The starting design is a 64-residue minibinder that lies against the helices of ENY2, a transcription and mRNA export factor, here from a flowering plant.

Target sequence: MKTSINRPPTPDAEEDQDHQPTLQEIINIKMIESGEKERLKELLRERLIECGWRDEMKALCRAFARKKGRNNVTVDDLVQVITPKGRASVPDSVKAELLQRIRTFLTSVSI

Starting binder sequence: MEEILSKENIRNIASGFLVYIPLEPIYDFAEEIGLMDEKTRKRMERFFKAAEEFGFEEVLKIQQ

The binder's long first helix makes most of the contacts. Its I10, I13, A14, F17 and L18 face a largely hydrophobic surface around the target's L40, L44, L98, L99 and I102. Further along, its I21, P22, P25 and I26 meet the target's W53, M57 and neighbors, while its E24, D28 and E32 pair with the target's R45, R54 and K58. An N-terminal loop and two shorter helices add contacts at the edges. All structures and binding effects here are computed, not measured. Each mutant is made from, and compared with, the best design so far, which I call the incumbent.

The first mutant combines I10L, Y27P and A30N, all in the first helix. I10 packs against the target's L99, I102 and R103, Y27 rests on its V75 and V79, and A30 grazes its V75 and L78. With these mutations, predicted affinity falls sharply, and the complex cannot be modelled with confidence. Proline is a natural suspect, since it removes a backbone hydrogen-bond donor within the helix, but the three effects cannot be separated.

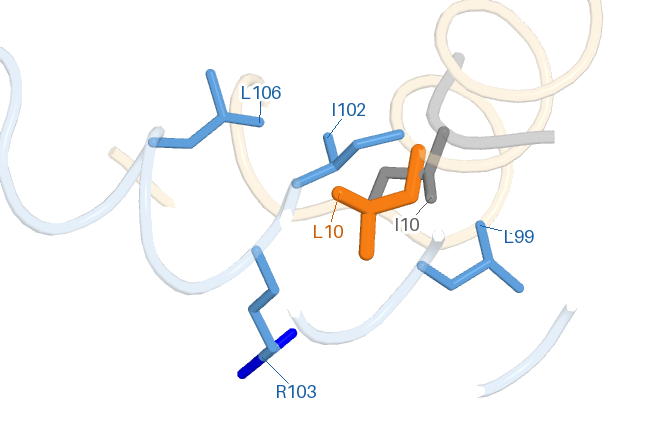
I10L, with the old side chain in gray, the new one in orange, and the target's L99, I102, R103 and L106 in blue. Each close-up shows one of several predicted models, with close polar atoms joined by dashes; the text counts only contacts that most of the models share.

P22A replaces a proline in the middle of the first helix, where it touches the target's W53 and T83. The predicted verdict is stabilizing for binding, and this mutant becomes the incumbent. Alanine keeps W53 and lets go of T83, while the nearby binder residues L18 and I21 pick up the target's L44 and R45, respectively. Restoring a backbone hydrogen bond probably lets the helix settle better, with a side chain still small enough to fit. Subsequent mutants carry A22.

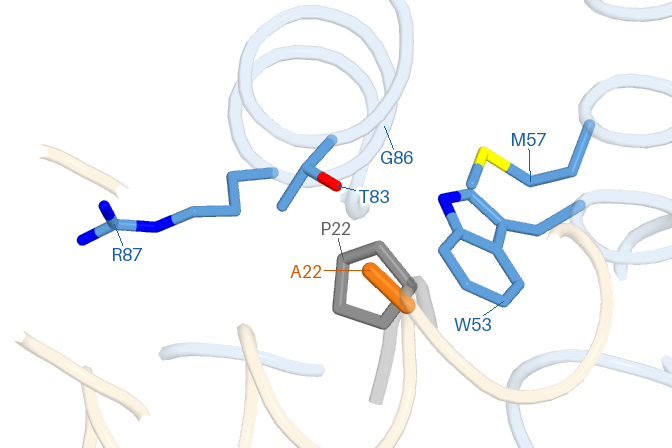
P22A beside the target's W53, M57, T83, G86 and R87.

E3S sits in the N-terminal loop, where the glutamate only brushes the target's L23. It seems to bind about as strongly as the incumbent in the model, and is not kept. Serine makes the same glancing contact, as one might expect at an exposed edge.

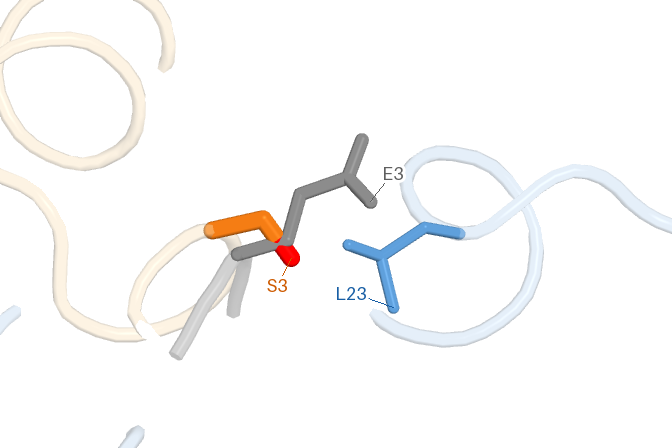
E3S near the target's L23.

V19E, F29I and A51E come together. In the first helix, V19 leans on the target's R87 and F29 covers its C61, R62, A65 and L78; in the second, A51 makes a backbone hydrogen bond to the target's K37. Predicted affinity falls. E19 forms a salt bridge with R87, but I29 trades A65 and L78 for K58, and E51 loses the backbone bond. The new ion pair evidently does not rescue the combination, though no single mutation can be blamed.

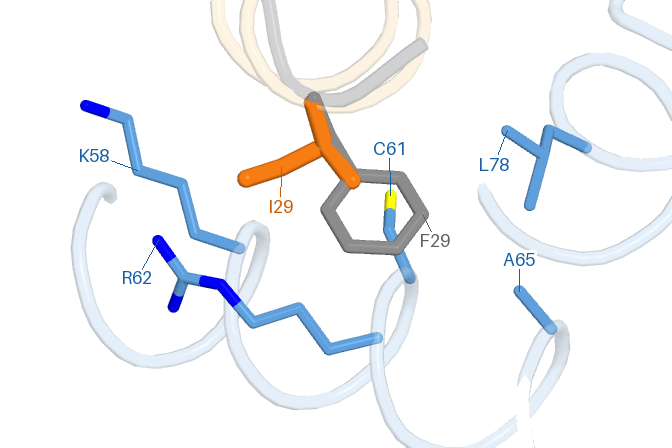
F29I among the target's K58, C61, R62, A65 and L78.

The next mutant has E3V, L23N and Y27W. E3 is peripheral, whereas the binder's L23 packs on the target's V79, and Y27 on both V75 and V79. The computed effect is destabilizing for binding. V3 stays marginal and W27 keeps both valines, but N23 gives up V79 for a hydrogen bond to the target's T83. The binder's M36 also leaves V75. Poorer coverage of this hydrophobic patch is a plausible cause.

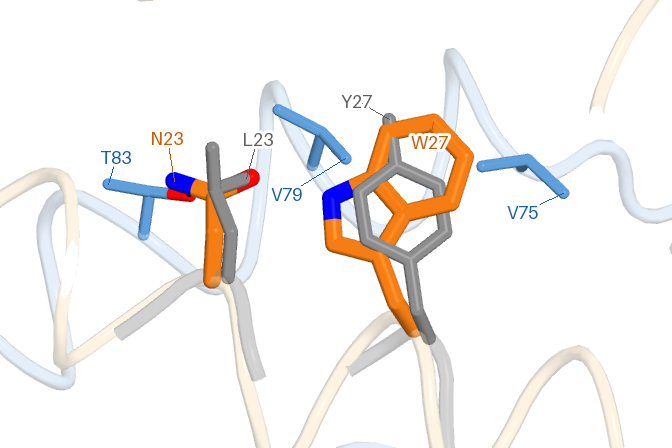
Y27W and L23N with the target's V75, V79 and T83.

E52Q removes a charge from the second helix. E52 forms a salt bridge with the target's K41 and a backbone hydrogen bond with its K37, but also lies near the like-charged E38 of the target. This variant appears to bind less strongly than the incumbent in the prediction. Glutamine keeps the backbone bond and packs on K37, yet the salt bridge is gone. Since size hardly changes, I infer that attraction to K41 is worth more than relief from E38.

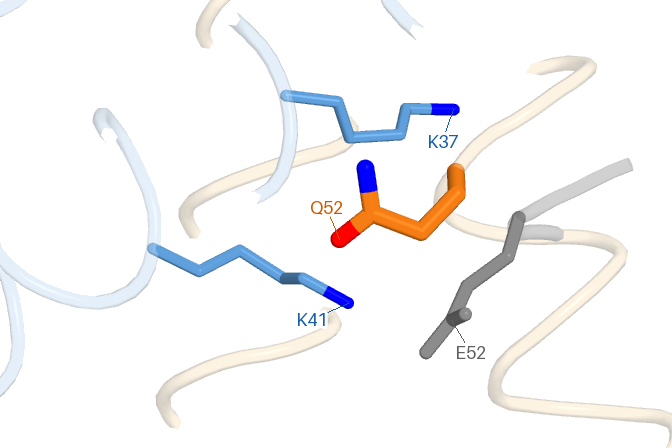
E52Q by the target's K37 and K41, with the old binder laid onto the new pose.

E57R reverses a charge in the third helix, at a residue that scarcely reaches the target's Q24. Predicted affinity holds steady, and the incumbent stays. The arginine does find a salt bridge with the target's E25, but an exposed pair like this may gain little over contact with water.

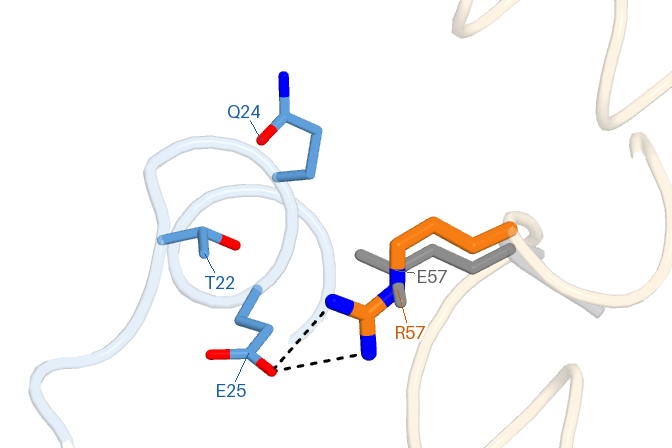
E57R near the target's T22, Q24 and E25.

F29D puts a small acid in place of the ring that covers the target's C61, R62, A65 and L78. The model rates it neutral for binding, so F29 remains. Aspartate loses A65 and L78, but touches the target's K58 and C61 and forms a salt bridge with R62. This site has both hydrophobic and basic character, and the ion pair may compensate for the lost packing.

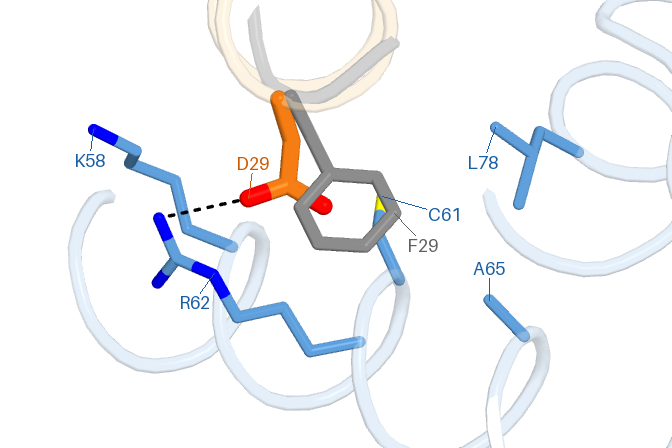
F29D among the target's K58, C61, R62, A65 and L78.

R11K, F17I and E52G are made together. R11 barely reaches the target's L99, F17 sits deep among its M31, K37, L40, K41, L44 and L98, and E52 holds its K37 and K41. This mutant is expected to bind less strongly than the incumbent. K11 remains marginal, I17 retains only L40, and G52 loses both the salt bridge and the backbone bond. Either the underfilled pocket or the missing charge could account for the decline, and the latter would agree with E52Q.

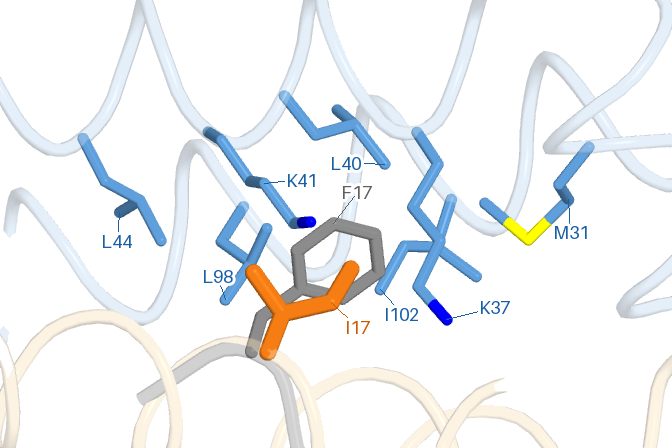
F17I amid the target's M31, K37, L40, K41, L44, L98 and I102.

M36R changes the loop after the first helix, where methionine rests on the target's V75. Computed affinity goes down. Arginine finds no stable partner, and the salt bridge from the binder's E32 to the target's K58 also disappears. A charged side chain is probably a poor cover for the valine, and may disturb the end of the helix.

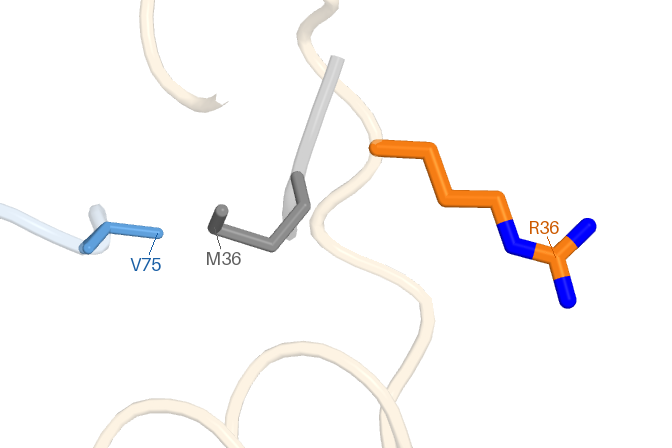
M36R beside the target's V75.

R43N, in the second helix, replaces an arginine that pairs with the target's D76. The predicted verdict is neutral, and the mutation is not carried forward. Asparagine hardly reaches D76, so this salt bridge seems dispensable, unlike the one made by the binder's E52.

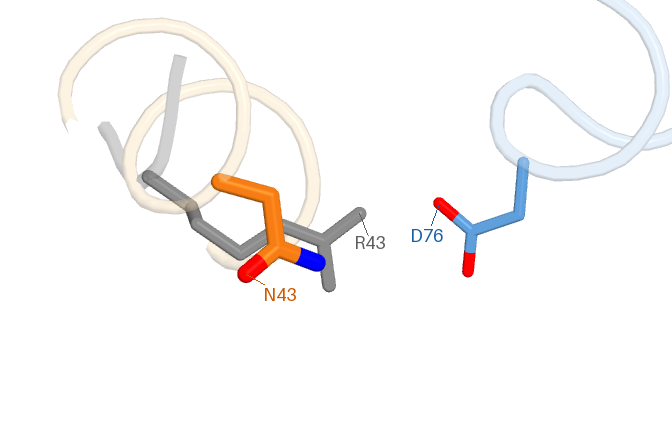
R43N opposite the target's D76.

F17L, L23H and A30S all fall in the first helix. F17 fills the pocket around the target's L40, the binder's L23 covers the target's V79, and A30 lies just off its V75 and L78. The model suggests much weaker binding than for the incumbent. L17 keeps the target's K37, L40 and K41 but loses M31, L44 and L98. H23 retains V79 and hydrogen-bonds to the target's T83, while S30 stays barely in contact. The smaller residue at 17 is the most visible loss, although added polarity at the other two sites may contribute.

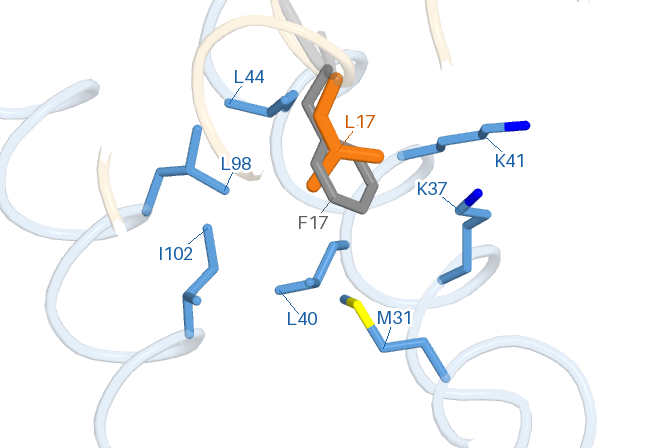
F17L amid the target's M31, K37, L40, K41, L44, L98 and I102.

A14G, Y20E and E24D alter the same helix. A14 nestles against the target's L98 and L99, Y20 lies on its K41, and E24 pairs with its R45. Predicted affinity drops steeply. Both new acids make salt bridges, E20 with K41 and D24 with R45, but G14 only skims the leucines. Glycine removes a snug methyl group and favors helix less than alanine, which could explain much of the loss, though it is not tested alone.

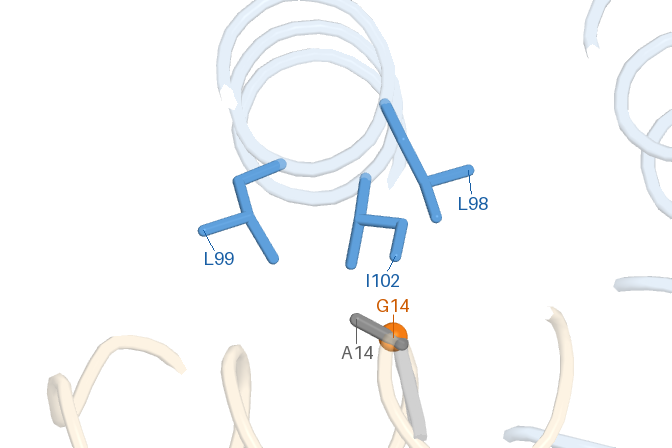
A14G facing the target's L98, L99 and I102.

Next come E3F, I4L and A51N. In the N-terminal loop, E3 grazes the target's L23 and I4 packs on its L23 and L106, while A51 bonds to its K37 through the backbone. The set is computed to be neutral for binding and is left behind. F3 now packs on the target's L23, L4 shifts to its I27 and L106, and N51 preserves the backbone bond. The loop appears able to rearrange its hydrophobic contacts with little net effect.

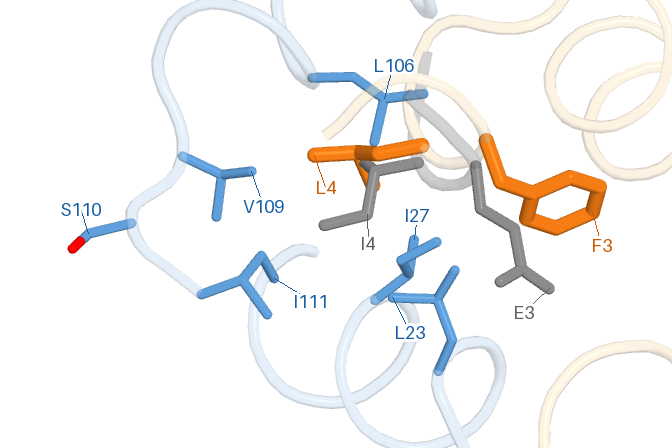
I4L and E3F with the target's L23, I27, L106, V109, S110 and I111.

I21L, L23R and A30E return to the first helix. I21 contacts the target's K41, L44, R45 and W53, the binder's L23 sits on the target's V79, and A30 is at the edge of its V75 and L78. This variant looks far weaker than the incumbent in the prediction. L21 exchanges K41 and W53 for the target's L48, R23 has no lasting contact, and E30 presses against V75. The binder's F17 also loses L44. Charges beside the valines and a shifted hydrophobic core are both plausible costs.

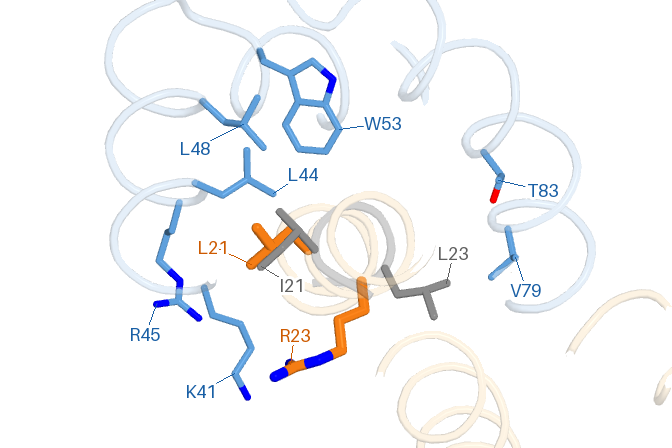
I21L and L23R with the target's K41, L44, R45, L48, W53, V79 and T83.

I26L, F29H and G55V form another triple. I26 is enclosed by the target's M57, L78, V79, I82 and T83, and F29 covers the patch around its C61. G55, in the loop before the third helix, lies close to the target's N28 and K37. Predicted affinity plunges, and no reliable pose emerges, so there are no contacts to explain it. Position 29 tolerated aspartate, which makes me suspect the changed branching at 26 or a loop that needs glycine, but neither is established.

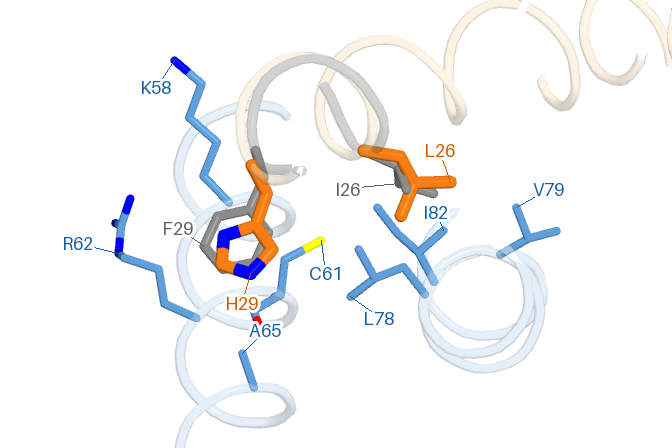
I26L and F29H with the target's K58, C61, R62, A65, L78, V79 and I82.

F17M on its own swaps the ring lodged among the target's M31, K37, L40, K41, L44 and L98 for a flexible chain. The modelled effect is destabilizing for binding. Methionine holds only L40 and K41. Isoleucine and leucine also reached less of this pocket, and this single mutation supports the inference that it needs the breadth of a ring as well as hydrophobicity.

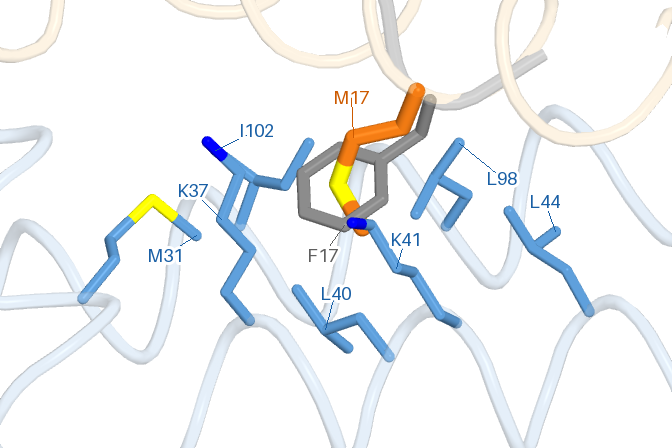
F17M amid the target's M31, K37, L40, K41, L44, L98 and I102.

I4P, F56W and Q63L change both ends of the binder. I4 packs on the target's L23 and L106; in the third helix, F56 touches its K37 and Q63 its T83. This mutant is predicted to bind far more strongly than the incumbent, and takes its place. P4 keeps the target's L23 and exchanges L106 for I111. W56 lies on a different surface altogether, against the target's V79, T83, P84 and R87, and L63 packs on its D76 and Q80. That relocation suggests the third helix has repositioned to bury a broad patch. Tryptophan is an attractive explanation, but the gain can only be credited to the three together.

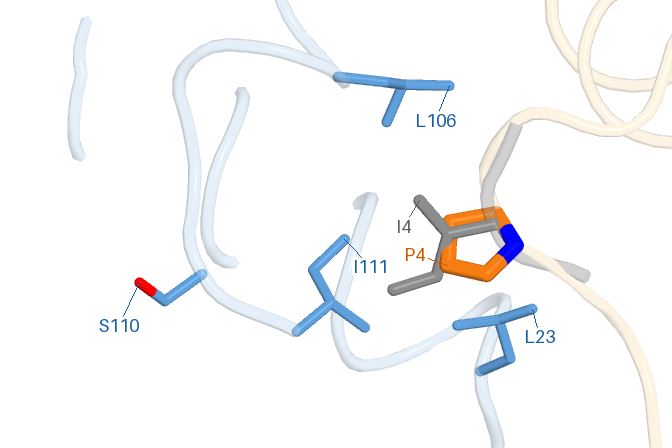
I4P with the target's L23, L106, S110 and I111.

The best design overall therefore carries I4P, P22A, F56W and Q63L. Its interface is modelled with confidence, and its predicted binding is far better than that of the start.

Final binder sequence: MEEPLSKENIRNIASGFLVYIALEPIYDFAEEIGLMDEKTRKRMERFFKAAEEFGWEEVLKILQ

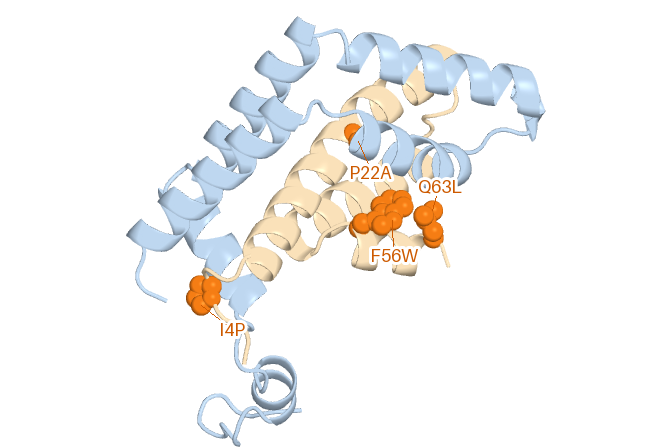
The whole final complex, with the target in pale blue, the binder in pale orange, and side chains that differ from the start as orange spheres.

For this target, the predictions favor a regular helix with a closely fitted hydrophobic face. The best evidence is for phenylalanine at binder position 17, in the pocket around the target's L40, L44 and L98, and alanine rather than proline at 22, against its W53. The binder's I10, A14, I21 and I26 complete that face and are sensible to keep, although they were changed only in combinations. The target's V75 and V79 seem to prefer nonpolar cover, such as the binder's L23 and M36. Tryptophan at 56 and leucine at 63, favored together with proline at 4, extend the packing over the target's D76 to R87.

Among the binder's charges, the predictions most clearly favor an acid at 52, opposite the target's K41. Positions 3, 43 and 57 are more forgiving, and 29 accepts either phenylalanine or aspartate. They argue against smaller side chains at 17 and, less directly, against proline or glycine substitutions within the long helix, polar residues at 23 and 30, and giving up fitted packing for an exposed salt bridge.